Biochemist: The target is a UPF0033 domain-containing protein from a Gammaproteobacteria bacterium: MVNKYLNATNLVCPLPLLKTKLSLSGLKSGEILEVTATDPTSWDDFASYAKISGNKLLNAVKLEDIFVYTIEKK

The starting nanobody is: QVQLVESGGRLVQTGGSLRLSCAASGDTFSIVIMGWFRQAPGKEREFVAAIVWRSGLTYYADSVAGRFTISRDNAKNTVALQMNSLKPEDTAIYYCAAYVTLPDGSTREYWGQGTQVTVSS

Modelled complex:
């Protein structure tokens, strides 16, 4: 169950993560954000962010240059 | 489990058009990305197009960009590939694929049987 979708395609570091933080700020605890990005640096950035922030990275899927992240708000 | 069935492959002339379809069944709520791949005789399987299941965002290989369009019908759990301006080098078996997340966070790939597309001179 996804509560919000963020299109972060064609954006480069640090914009995908910055927009993700903004989107998460509008969500309630336990709500789910799905983010799509095309910057490969997002793969490590989102993993690190989840560890530091306490938001859970439930899934990360990639195919070619498409990256899809599912994040649960703490 | 997800099951995928492709259809629509046939013989067409250079410059022609063809629409492929892929019907998904089973645990389709777990699908994250649907895609099309193709394999020509003597070549490795190559990526063609992908669609992010929930958001509808699309991505294309450079070799087909502007000629092929991937789309989905949410109500029918189907994905289509509209192929225009077909060339002999588009001749291949086209495979539908689904990229699925499991509850433990791991990813699984499911593949259809393939449908043959032949583009004659």
């Amino acid at each position: 169950m996804v509560n919000k979708y963020l299109n972060a395609t064609n954006l480069v570091c640090p914009l995908p993560l910055l927009k993700t933080k903004l989107s998460l700020s509008g969500l309630k605890s336990g709500e789910i954000l799905e983010v799509t990005a095309t910057d490969p640096t997002s793969w490590d950035d989102f993993a690190s962010y989840a560890k530091i922030s306490g938001n859970k990275l439930l899934n990360a899927v990639k195919l070619e240059d498409i990256f899809v992240y599912t994040i649960e708000k703490k | 489990q997800v099951q995928l069935v492709e259809s629509g492959g046939r013989l067409v002339q250079t410059g022609g058009s063809l629409r492929l379809s892929c019907a998904a069944s089973g645990d389709t709520f777990s699908i994250v990305i649907m895609g099309w791949f193709r394999q020509a005789p003597g070549k490795e399987r190559e990526f063609v197009a992908a669609i992010v299941w929930r958001s509808g965002l699309t991505y294309y290989a450079d070799s087909v960009a502007g000629r092929f369009t991937i789309s989905r019908d949410n109500a029918k759990n189907t994905v289509a590939l509209q192929m225009n301006s077909l060339k002999p080098e588009d001749t291949a078996i086209y495979y539908c694929a689904a990229y699925v997340t499991l509850p433990d966070g791991s990813t699984r790939e499911y593949w259809g049987q393939g449908t043959q597309v032949t583009v004659s001179s």

Where do they meet?

Structural biologist: Mostly on the target's strands, numbering each chain sequentially. The binder's CDR1, CDR2 and framework cover hydrophobic target residues V61, L63, I66 and V68. CDR2 also reaches target Y5 and E34, and CDR3 meets target N59. All structures and binding effects here are predicted, not measured.

Biochemist: The first step is T28→V in the binder's CDR1.

Structural biologist: T28 has no steady target contact, yet the mutant is a better predicted binder and becomes the parent. V28 makes none either. Binder I33 trades target V61 and V68 for I66, so the effect may be indirect.

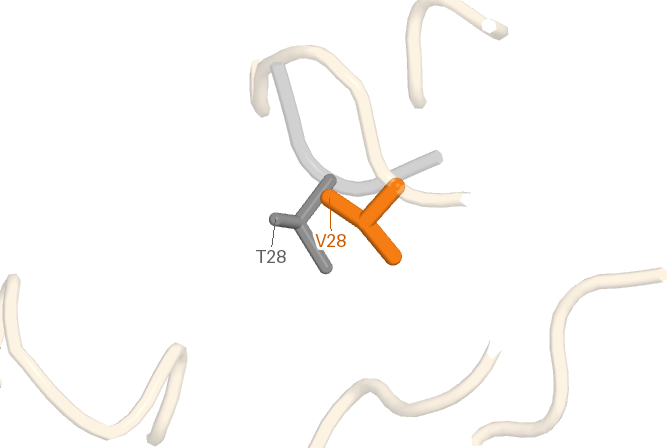
T28→V with the old binder overlaid on the new pose: old side chain gray, new orange, and no target residue (blue in other close-ups) near enough to draw. Only one of the repeated predictions is pictured each time, with dashes for its possible hydrogen bonds; the text counts only contacts that most of the models share.

Biochemist: What about L102→Y in CDR3?

Structural biologist: L102 also lacks a lasting contact. Predicted affinity is lower, so the parent stays. Tyrosine finds no partner, and binder T107 loses its hydrogen bond to target N59, perhaps because the loop shifts.

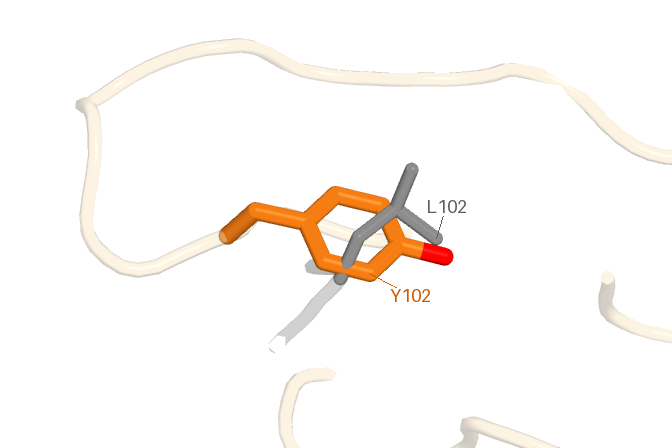
L102→Y, with no target residue in range.

Biochemist: And V32→S in CDR1, with R54→F and S55→H in CDR2?

Structural biologist: V32 packs against target V61 and V68. R54 lies against target V2 and Y5 and forms a salt bridge with E34, while S55 grazes Y5 and E34. This is expected to be a much weaker binder, with no reliable pose. Losing both hydrophobic packing and a charge pair could explain it, but the mutations can't be separated.

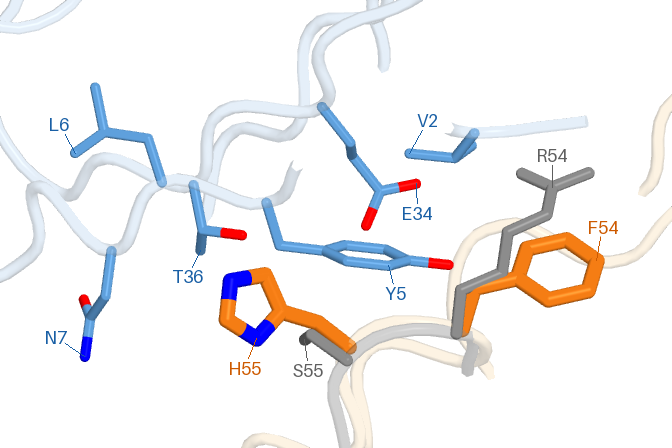
R54→F and S55→H near target Y5, N7 and E34.

Biochemist: T107→S in CDR3?

Structural biologist: T107 rests on target N59 and hydrogen-bonds to it. Predicted affinity is far lower. Serine keeps the bond and loses the packing, though that hardly explains so large a drop.

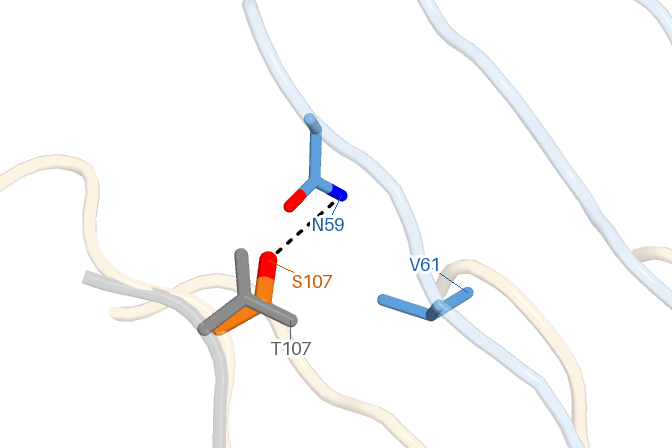
T107→S beside target N59 and V61.

Biochemist: How does A50→Y in CDR2 fare?

Structural biologist: A50 just brushes target L63 and I66. The mutant is a far poorer predicted binder and has no dependable pose. There is probably too little room for a ring.

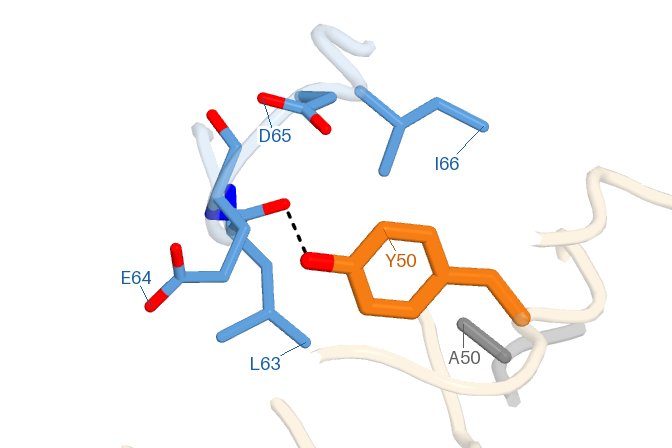
A50→Y near target L63, E64, D65 and I66.

Biochemist: And V52→P, in the same loop?

Structural biologist: V52 sits against target V68. With proline, predicted affinity is much lower. It only skims target T36, I66 and V68, while binder R54 loses its salt bridge and binder L57 leaves T36. Proline may distort CDR2.

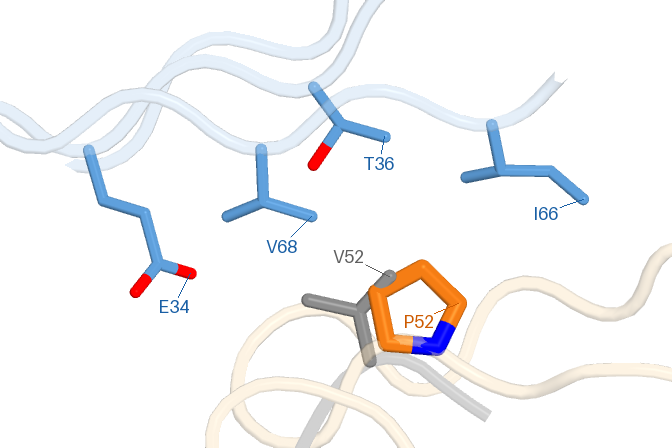
V52→P with target E34, T36, I66 and V68.

Biochemist: What does M34→V do in CDR1?

Structural biologist: M34 scarcely reaches target L63. The mutant is expected to be a stronger binder and is the new parent. V34 has no steady contact, but neighbouring I33 gains target V61, K62 and V68 while releasing I66. Valine may help by repositioning that neighbour.

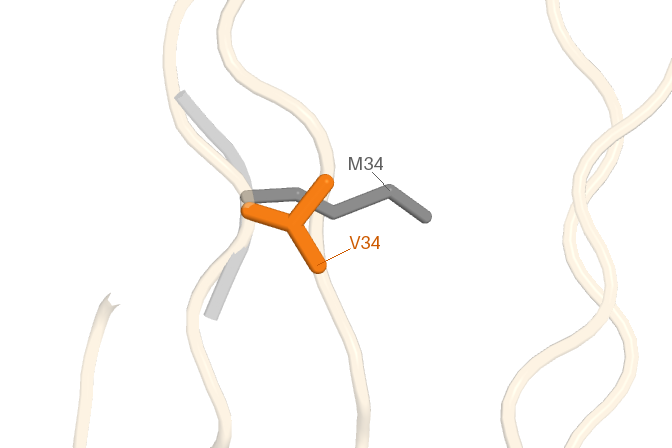
M34→V, with no target residue close enough to show.

Biochemist: Next, Y99→V in CDR3.

Structural biologist: Y99 leans on target L63. Predicted affinity is higher, and this mutation carries forward too. V99 meets both V61 and L63, binder I33 regains I66, and binder T107 reaches V61. A compact side chain probably lets this hydrophobic patch fit more closely, although binder Y59 loses its hydrogen bond to target D65.

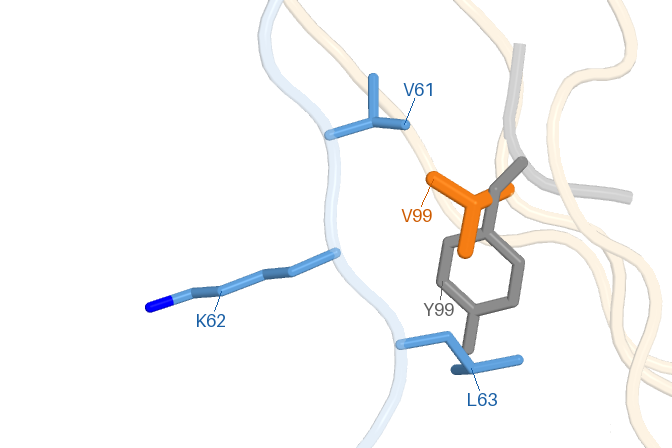
Y99→V beside target V61, K62 and L63.

Biochemist: G105→N, also in CDR3?

Structural biologist: G105 lightly touches target N59. Predicted affinity is about the same, so the parent stays. Asparagine only brushes target L58 and N59, apparently too peripheral to matter.

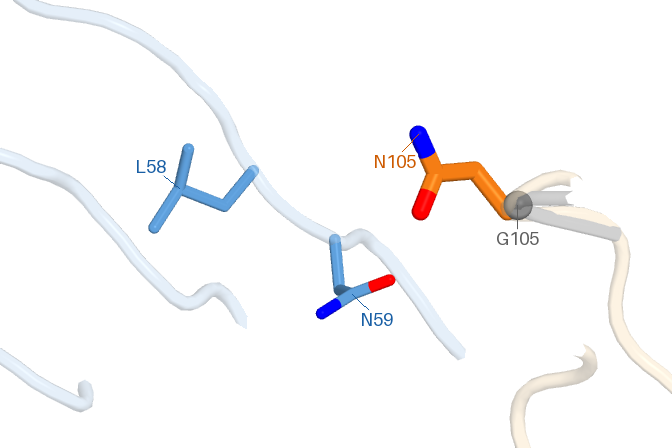
G105→N near target L58 and N59.

Biochemist: What about the binder's Y59→E in CDR2?

Structural biologist: Y59 lies against target T38 and D65. The mutant is a comparable predicted binder and isn't kept. Glutamate touches T38 and I66, while binder I33 and V52 let go of I66. The ring seems dispensable.

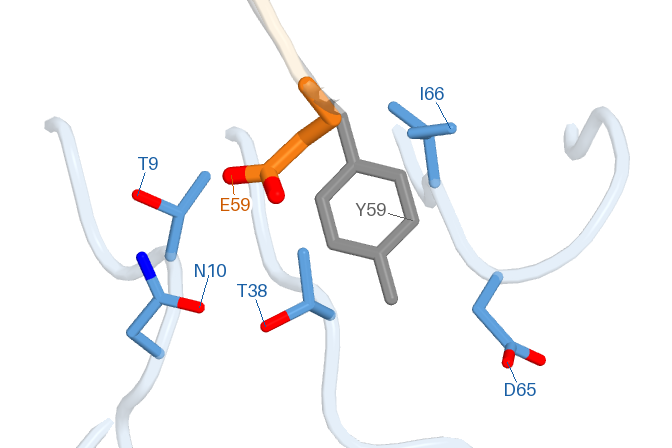
Y59→E near target T38, D65 and I66.

Biochemist: V52→L?

Structural biologist: In this parent V52 contacts target I66 and V68. Leucine is expected to make a much weaker binder. It holds only V68, and binder I33 loses target K62 and I66. The longer side chain may push the surfaces out of register.

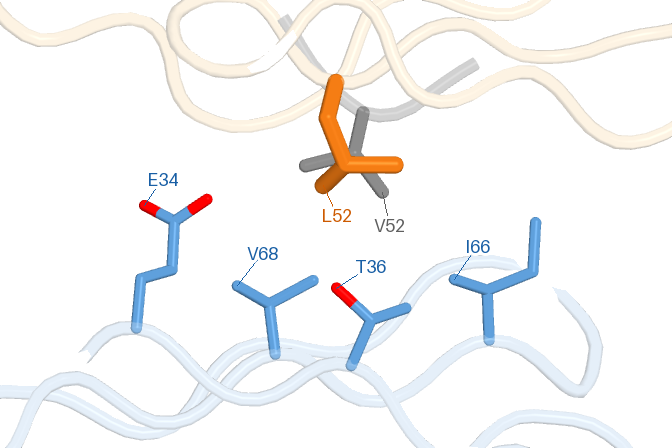
V52→L with target E34, T36, I66 and V68.

Biochemist: And T101→N in CDR3?

Structural biologist: T101 packs against target N59. Predicted affinity is essentially unchanged, and the parent stands. Asparagine adds a hydrogen bond to N59, which may merely replace bonds to water.

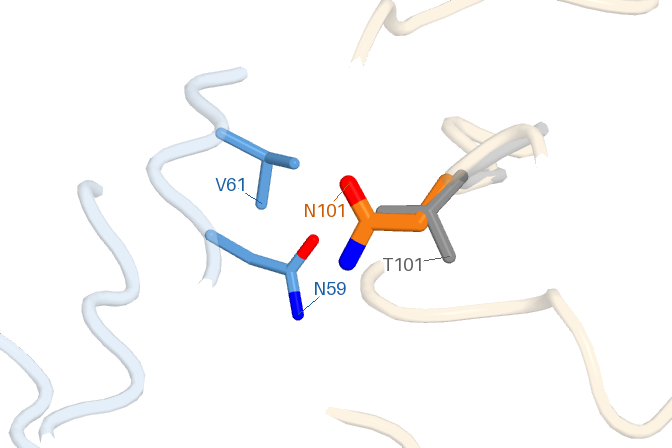
T101→N beside target N59 and V61.

Biochemist: Now V32→T, V34→M and V99→Y together.

Structural biologist: V32 contacts target V61 and V68, V34 grazes L63, and V99 contacts V61 and L63. The result is a much poorer predicted binder, without a trustworthy pose. Two mutations are reversions, so this is the first step's design plus V32→T. That design had a pose, which implicates threonine: it has valine's shape but likely puts a hydroxyl against hydrophobic residues.

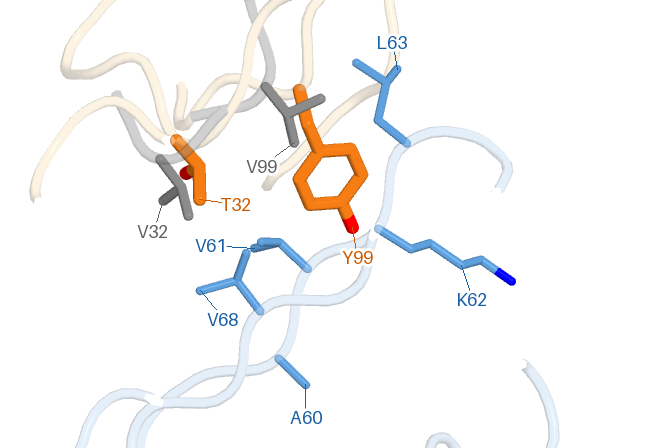
V99→Y and V32→T near target V61, L63 and V68.

Biochemist: What about W53→R in CDR2, with T107→S and E109→K in CDR3?

Structural biologist: W53 has no stable contact, T107 now rests on target V61, and E109 barely reaches L63. Predicted affinity is higher, and all three enter the parent. R53 still lacks a steady partner, S107 keeps V61, and K109 packs against L63. Added positive charge might suit a site containing acidic residues, but no new salt bridge appears and no mutation can be credited alone. T107→S alone lowered predicted affinity in an earlier parent, so context seems to matter.

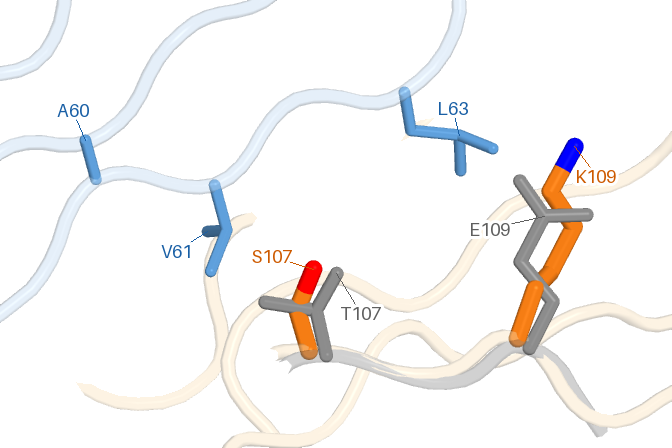
T107→S and E109→K near target A60, V61 and L63.

Biochemist: V34→L in CDR1?

Structural biologist: V34 only skims target L63. The mutant is expected to bind about as well, and the parent is retained. Leucine skims L63 too, so this position seems to offer little direct grip.

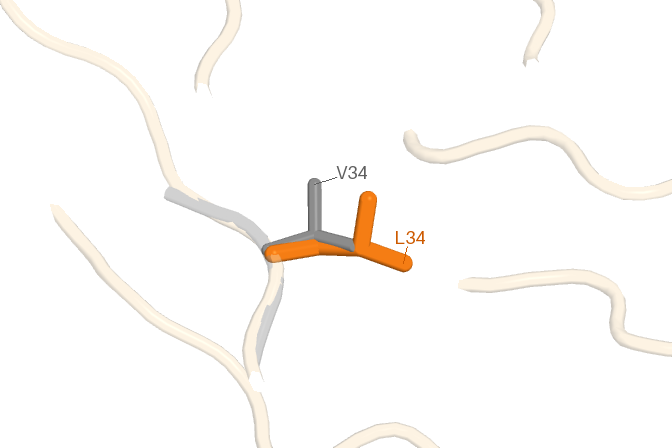
V34→L, with no target residue drawn.

Biochemist: And V52→F?

Structural biologist: V52 still sits on target I66 and V68. Predicted affinity is far lower, so valine stays. Phenylalanine keeps both and adds T36, but binder I33 again loses K62 and I66. The ring probably makes room at I33's expense.

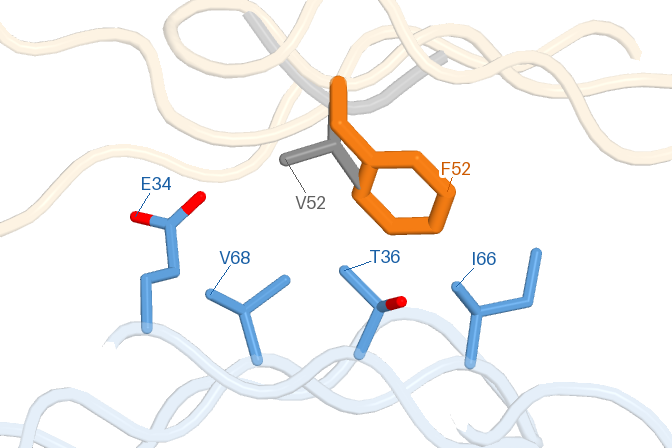
V52→F with target E34, T36, I66 and V68.

Biochemist: Which design is best overall?

Structural biologist: The one carrying T28→V, M34→V, W53→R, Y99→V, T107→S and E109→K. It is a far better predicted binder than the start, with a confidently modelled interface: QVQLVESGGRLVQTGGSLRLSCAASGDVFSIVIVGWFRQAPGKEREFVAAIVRRSGLTYYADSVAGRFTISRDNAKNTVALQMNSLKPEDTAIYYCAAVVTLPDGSSRKYWGQGTQVTVSS

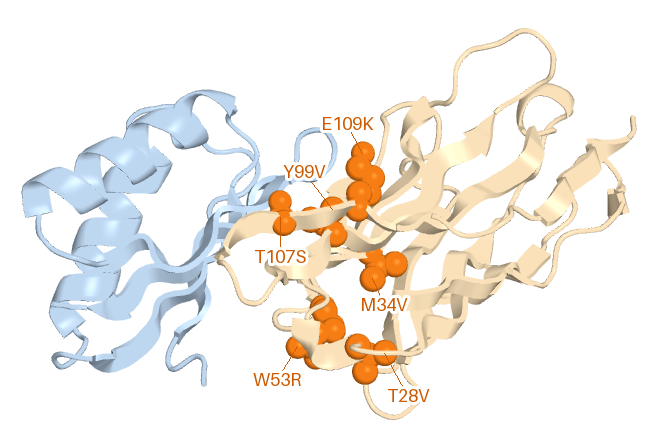
The final complex, target pale blue and binder pale orange, with side chains that differ from the start as orange spheres.

Biochemist: So what does this target want from a binder?

Structural biologist: The predictions favor compact, branched hydrophobic side chains over target V61, L63, I66 and V68, supplied by binder V32, I33, V52 and V99, with framework F37 against L63. Alongside, binder R54 pairs with target E34 and L57 covers N7 and T36, though neither was mutated alone. Binder positions 59, 101 and 105 tolerate the polar replacements tried, and away from the contacts, valine is favored at 28 and valine or leucine at 34. The predictions argue against a hydroxyl at binder position 32, a bulky ring at 50 or 99, and proline or anything larger than valine at 52.